Side-chain swaps in a minibinder for a Deinococcus outer membrane beta-barrel protein

The target was an outer membrane protein beta-barrel domain-containing protein from Deinococcus.

Target sequence: MGAAYYSILQQNVGQMVRITAGNDQIYGGFGVRVTGDVALRGETPGNSLSGAVTYRGTTGRFDGILGVGAGYNFKNASTFGELSIGVDYRVVDRVAIFAEARQHYYFNGNINPNSRNLSSIAAGFKVRF

Starting minibinder sequence: GPPLYLQVEVAFPINYAGYYEAVREIRRRGREEGLSEEEVERRLRELSREFFRRVRERILRDIPPPARPLGILLRILMPIVEIAALLQ

All structures and binding outcomes described here were predicted by computer, and none was measured.

The first candidate carried the swap Tyr16Leu in a binder loop, where the tyrosine had rested against the target's Ser119 and hydrogen-bonded to it. Computed binding was essentially unchanged, and the starting design remained the reference, the best design so far against which each candidate was compared. Leucine cannot make that bond and only grazed Ser119, which suggested that the contact contributed little.

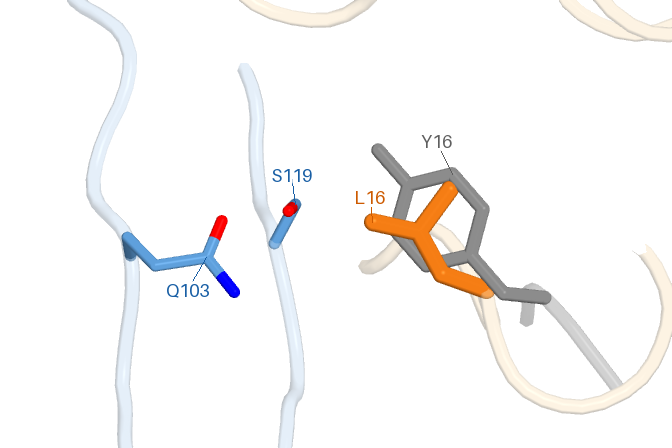
Tyr16Leu near the target's Gln103 and Ser119, with the old side chain in gray, the new one in orange and target residues in blue. Only one of the repeated predictions is pictured each time, with dashes for its possible hydrogen bonds; a bond that most other predictions lack is treated as absent in the text.

The next candidate combined Pro2Phe, near the binder's N-terminus, with Leu6Ala in its strand. Pro2 had lain against the target's Arg128 and Phe129, with a backbone hydrogen bond to Arg128, while Leu6 had paired with the backbone of Val127. The pair made no appreciable difference to computed binding and was set aside. Phe2 additionally reached the target's Arg94 and moved its backbone bond to Gln25. Ala6 kept the pairing with Val127, as might be expected of a bond that needs no side chain.

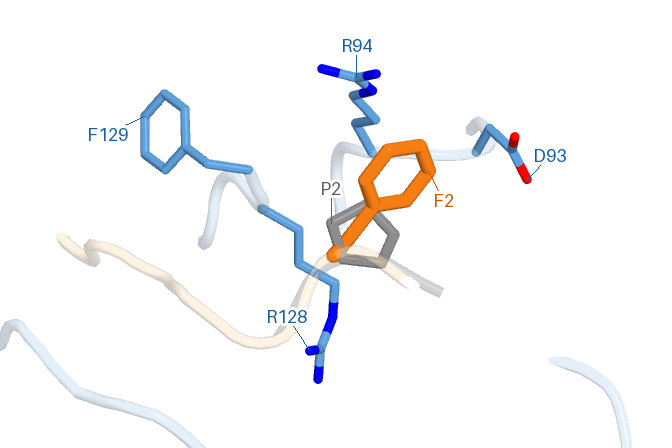
Pro2Phe with the target's Asp93, Arg94, Arg128 and Phe129.

Pro13Ser altered a residue near the end of the binder's strand, where proline had touched the target's Gly14, Met16, Thr44 and Pro45. Computed binding went up sharply, and this candidate became the reference. Ser13 kept the Met16 contact and hydrogen-bonded to the backbone of Gly14 through both its own backbone and its hydroxyl. Just beyond it, the binder's Asn15 gained a backbone bond to the target's Asn12, and its Tyr20 met the target's Ser115. Proline has no amide hydrogen to donate, so replacing it probably allowed the strand pairing to extend, with the small hydroxyl adding a further anchor.

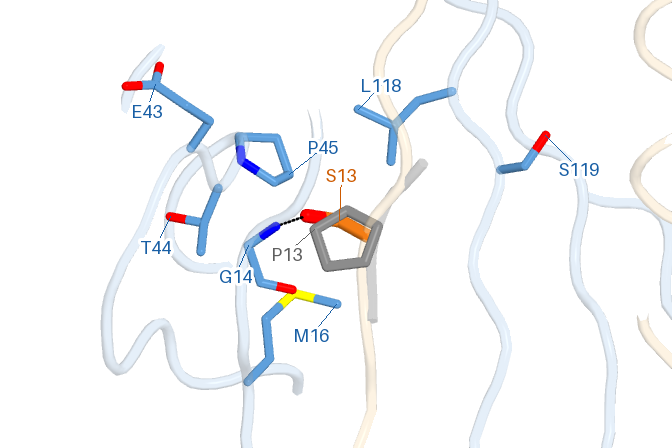
Pro13Ser with the target's Gly14, Met16, Glu43, Thr44, Pro45, Leu118 and Ser119.

Ile26Leu and Asp62Leu were then tested together, in the binder's first and second helices. Ile26 had contacted the target's Tyr5, and Asp62 had only brushed its Gln15. The result was expected to be a weaker binder. Leu26 still met Tyr5, and Leu62 made just glancing contact with Val13 and Gln15. The binder's Phe51 and Val55 lost touch with the target's Asn12 and Val13, respectively, so the second helix may have shifted, but neither swap could be singled out.

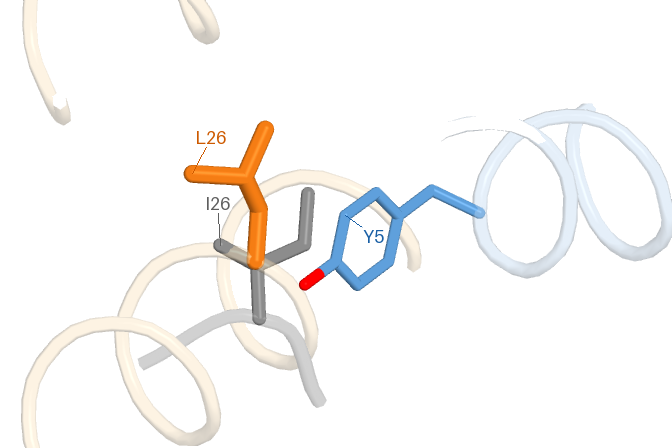
Ile26Leu beside the target's Tyr5.

Another candidate paired Ala17Asp, in the loop after the binder's strand, with Leu70Asn in its third helix. Ala17 had touched the target's Pro113, and Leu70 had covered its Ile97, Ala123 and Gly124. Computed binding went down. Asp17 added contacts with the target's Gln10, Asn12 and Asn112, but Asn70 held no stable contact, and the backbone bond between binder Val8 and target Phe125 disappeared. A polar amide is a poor match for a nonpolar patch, making position 70 the more plausible cause, although it was not tested alone.

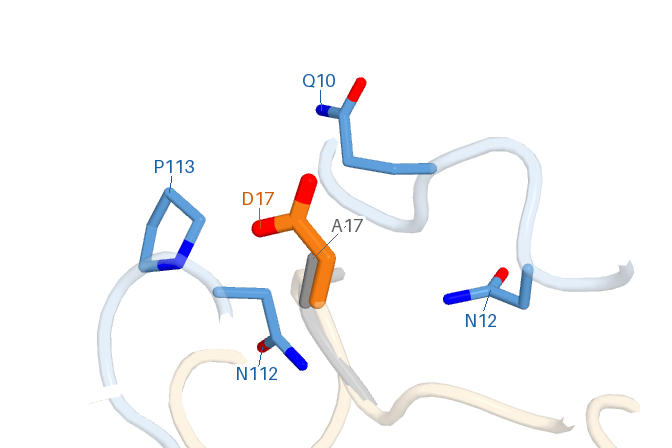
Ala17Asp with the target's Gln10, Asn12, Asn112 and Pro113.

Ala84Gln lengthened a side chain in the binder's third helix that had scarcely reached the target's Gln103. This candidate was expected to bind about as well as the reference and was not retained. The glutamine did settle against Gln103, but the added contact between two flexible polar side chains apparently offered little.

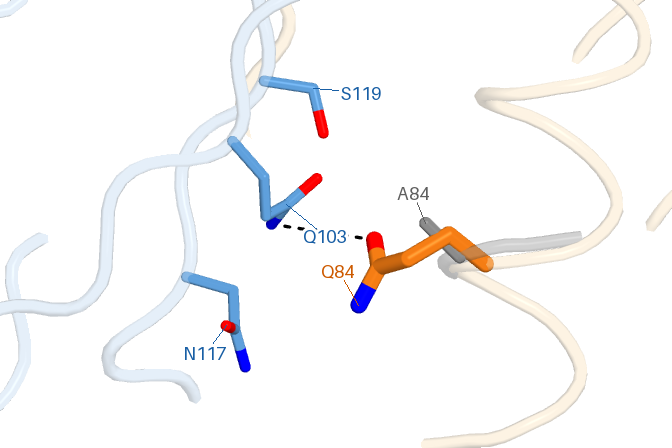
Ala84Gln with the target's Gln103, Asn117 and Ser119.

In the binder's first helix, Tyr19Arg replaced a ring that had made only faint contact with the target's Leu9. Computed binding held level, and the reference stood. Arg19 found no lasting partner on the target, consistent with a peripheral position. The binder's Gln88 also lost its hydrogen bond to the target's Asn117, at no evident cost.

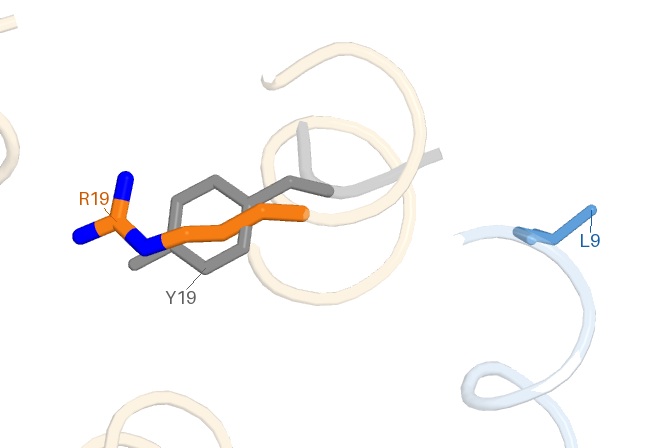
Tyr19Arg near the target's Leu9.

Ala11Ile returned to the binder's strand, where alanine had paired with the backbone of the target's Met16 and fitted against the side chains of Met16, Arg18 and Ala122. This candidate was expected to be a much weaker binder. Isoleucine kept all of those contacts and also reached the target's Asp37, so no lost interaction explained the drop. One possibility was that the branched side chain crowded a space suited to a methyl group, while pushing nonpolar atoms toward the charged Arg18 and Asp37.

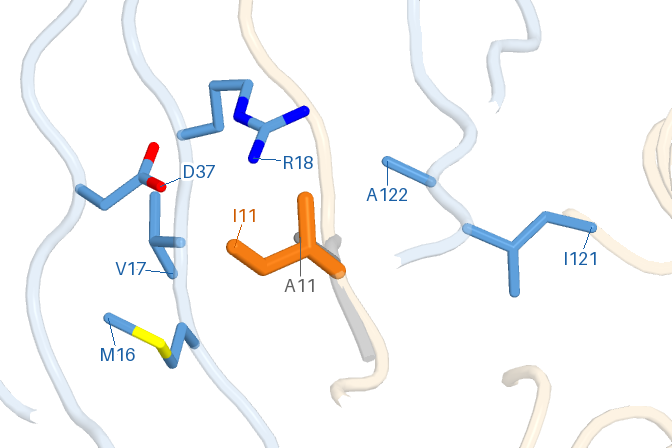
Ala11Ile with the target's Met16, Val17, Arg18, Asp37, Ile121 and Ala122.

Val10Asp, in the binder's strand, was combined with Leu77Tyr in its third helix. Val10 had touched the target's Gln15 and paired with the backbone of Ala123, and Leu77 had rested on Ala99 and Glu100. Computed binding fell steeply. Asp10 lost the pairing and only skimmed its neighbors, Tyr77 lay against the target's Ala101 instead, and binder Val8 lost its backbone bond to target Phe125. Aspartate is a poor strand former and is costly to bury, which could account for the disrupted pairing, though the bulkier tyrosine may also have contributed.

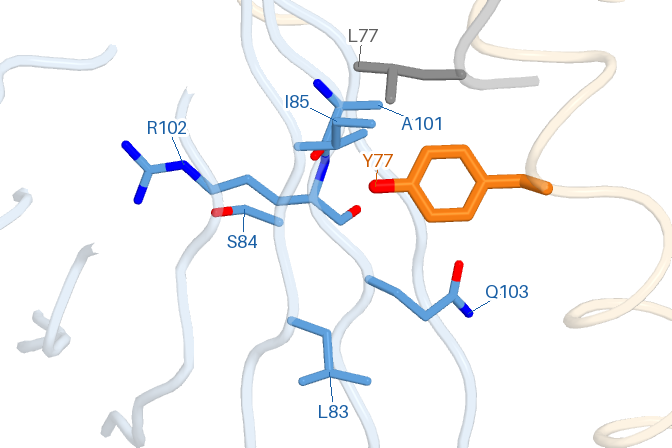
Leu77Tyr, with the old binder laid onto the new pose, beside the target's Leu83, Ser84, Ile85, Ala101, Arg102 and Gln103.

Ser13Met revisited the binder's serine, which had touched the target's Met16 and bonded to Gly14 through both backbone and hydroxyl. Here computed binding declined. Methionine preserved the backbone bond and the Met16 contact and extended to the target's Pro45, Leu118 and Ser120, but the hydroxyl bond was gone, as was the contact of binder Ala11 with Met16. A free backbone amide therefore seemed to be only part of serine's advantage, with its small size or its hydroxyl supplying the rest.

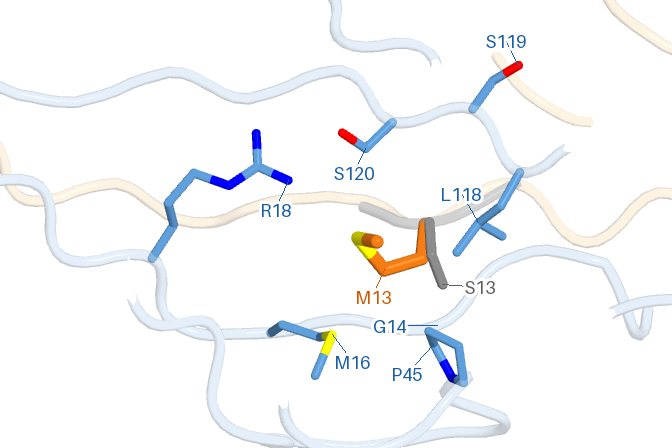
Ser13Met with the target's Gly14, Met16, Arg18, Pro45, Leu118, Ser119 and Ser120.

Tyr5Met changed a residue early in the binder's strand. The tyrosine had paired with the backbone of the target's Gly22 and spread over Gly22, Asn23, Asp24, Lys126 and Arg128. Little changed in computed binding, so tyrosine stayed. Met5 kept the pairing but lay against only Gly22 and Lys126, and the binder's first two residues lost their backbone bonds to the target's Gln25 and Arg128. Neither the aromatic ring nor these terminal bonds appeared essential.

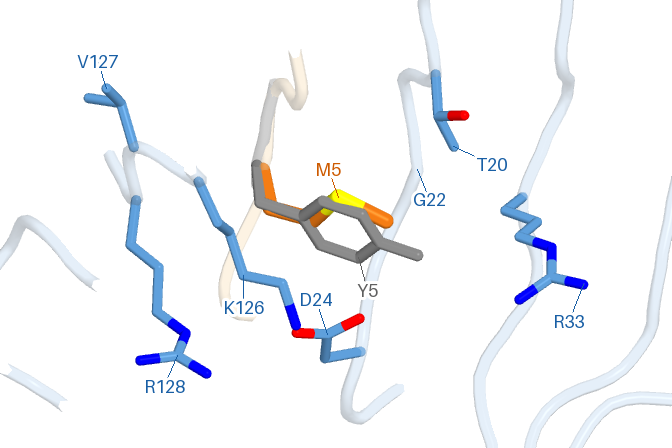
Tyr5Met with the target's Thr20, Gly22, Asp24, Arg33, Lys126, Val127 and Arg128.

The following candidate joined Pro2Ser with Glu9Arg. The binder's Pro2 had made backbone bonds to the target's Gln25 and Arg128 and touched Arg128 and Phe129. Glu9, in mid-strand, had paired with the target's Arg18 and lain among Arg18, Phe98, Glu100 and residues Ala122 to Gly124, close to the like charge of Glu100. The combination was predicted to be a weaker binder. Arg9 formed a salt bridge with Glu100 and a hydrogen bond to Thr20, but it also approached the target's positive Arg18 and Arg102, while Ser2 retained only the Phe129 contact. The charge reversal may simply have traded one repulsion for others, although the effect of Ser2 could not be separated.

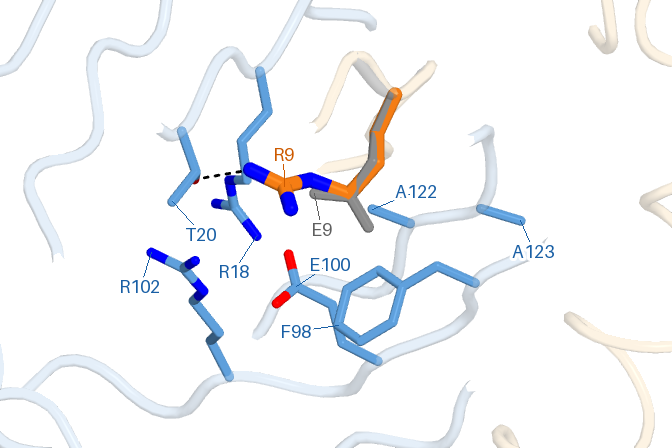
Glu9Arg with the target's Arg18, Thr20, Phe98, Glu100, Arg102, Ala122 and Ala123.

Tyr5Glu and Glu9Asp altered two residues on the same face of the binder's strand. Tyr5 had covered the target's Gly22 to Asp24, Lys126 and Arg128, and Glu9 had reached Arg18, Phe98, Glu100 and their neighbors. Computed binding dropped. Both backbone pairings survived, and Glu5 made salt bridges with the target's Arg56, Lys126 and Arg128, but it also sat near the negative Asp24 and Asp88. The shorter Asp9 lay against Phe98 alone. Since methionine had been tolerated at position 5, the new charge there or the lost reach at position 9 seemed likelier causes than removal of the ring.

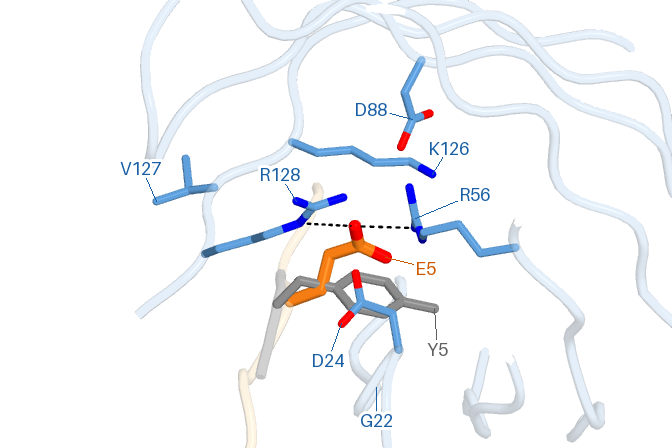
Tyr5Glu with the target's Gly22, Asp24, Arg56, Asp88, Lys126, Val127 and Arg128.

Gln7Thr and Val10Leu were also made together in the binder's strand. Gln7 had paired with the target's Thr20 and contacted Thr20, Phe98 and Lys126, while Val10 had paired with Ala123 and touched Gln15. This candidate was expected to be a stronger binder, and it became the reference with both swaps added to Ser13. Thr7 gave up Phe98 but added a side-chain hydrogen bond to the backbone of Thr20. Leu10 kept valine's contacts, and the binder's Leu6 and Leu73 newly met the target's Ala21 and Ala123, respectively. Either threonine's preference for strands or fuller nonpolar packing by leucine could have helped, and this candidate alone did not distinguish them.

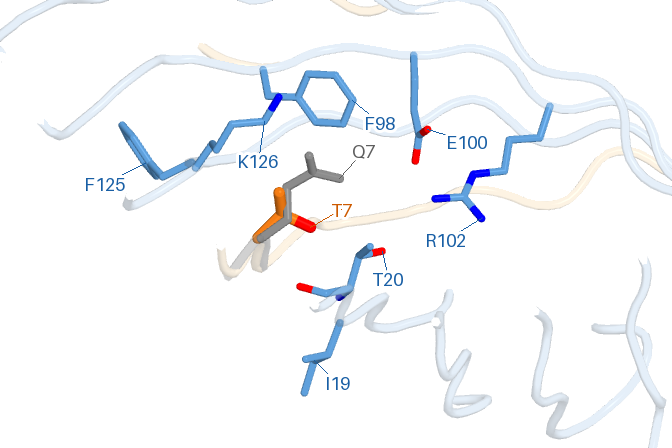
Gln7Thr with the target's Ile19, Thr20, Phe98, Glu100, Arg102, Phe125 and Lys126.

The reversal Thr7Gln was next combined with Phe51Tyr in the binder's second helix. Thr7 had bonded to the target's Thr20 and touched Lys126, and Phe51 had nestled against Ile8 and Asn12. Computed binding went down. Gln7 regained its former contacts, whereas Tyr51 left Ile8 and Asn12 for the target's Leu9. The binder's Ser13 and Ile14 also lost their packing against the target's Met16 and Ser119. The added hydroxyl may have displaced the ring from a snug site, though both swaps remained suspects at this point.

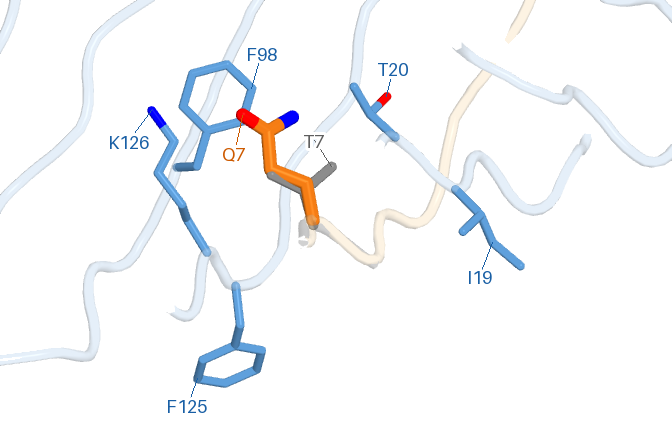
Thr7Gln with the target's Ile19, Thr20, Phe98, Phe125 and Lys126.

Ile14Leu moved the branch point of the side chain at the end of the binder's strand, where isoleucine had both paired with and leaned against the target's Ser119. A weaker binder was predicted. Leu14 kept the backbone bond but lost the packing. In the adjoining loop, binder Asn15 lost hydrogen bonds to target Asn12, and binder Tyr16 lost contact with target Asn117. Branching close to the backbone probably helped to hold the strand end and this loop in position.

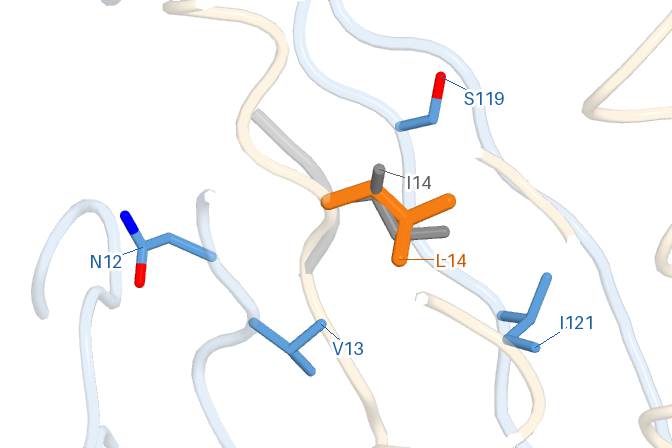
Ile14Leu with the target's Asn12, Val13, Ser119 and Ile121.

Thr7Gln was also tested alone, replacing the binder threonine that had bonded to the target's Thr20 and touched Lys126. Computed binding stayed about the same, and threonine was kept. Glutamine lost the side-chain bond to the Thr20 backbone but again lay along Thr20, Phe98 and Lys126. Because the two residues were nearly interchangeable here, Val10Leu was the likely source of the earlier gain, and Phe51Tyr of the earlier loss.

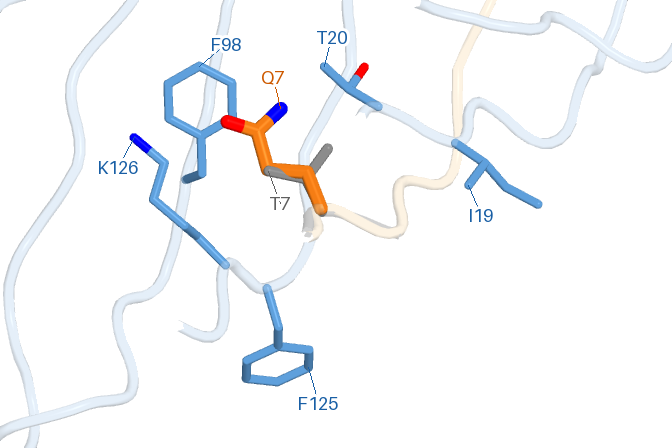
Thr7Gln as a single swap, with the target's Ile19, Thr20, Phe98, Phe125 and Lys126.

The best design overall carried Gln7Thr, Val10Leu and Pro13Ser. It was expected to be a much stronger binder than the starting design, and its interface was predicted with confidence.

Final minibinder sequence: GPPLYLTVELAFSINYAGYYEAVREIRRRGREEGLSEEEVERRLRELSREFFRRVRERILRDIPPPARPLGILLRILMPIVEIAALLQ

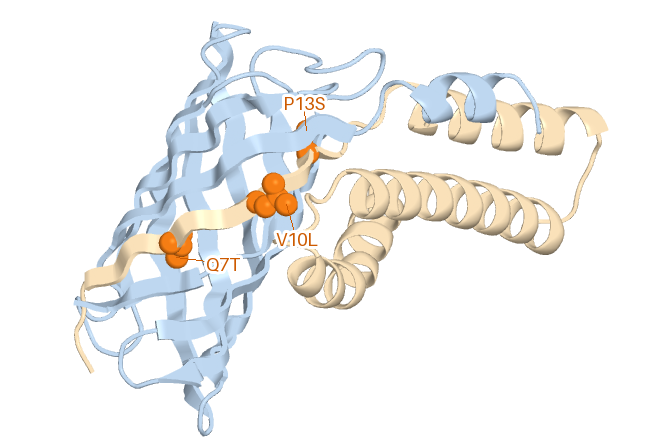
The whole final complex, with the target in pale blue, the binder in pale orange and the side chains that differ from the start as orange spheres.

Taken together, the predictions favored a binder strand that paired continuously with the target on both sides, along Gly14 to Asp24 and along Ser119 to Phe129. Within that strand they favored leucine at position 10, alanine at 11, a small hydrogen-bonding serine at 13 and isoleucine at 14. Less certainly, they supported glutamate at 9, phenylalanine at 51 against the target's Ile8 and Asn12, and leucines at 70 and 77 over the target strands bearing Ala123 and Ala99. Binder positions 5, 7, 16, 19 and 84 each tolerated a replacement without predicted gain.

The predictions disfavored proline or methionine at binder position 13, added bulk at 11 and leucine at 14. Candidates that put charged or polar groups at 10, 51, 70 or 77, or altered the charge or reach at 5 and 9, also had lower computed binding, although each carried a second swap. Extra contacts and new salt bridges were not enough in themselves, and the favored side chains were those that fitted the available space while preserving the backbone pairing.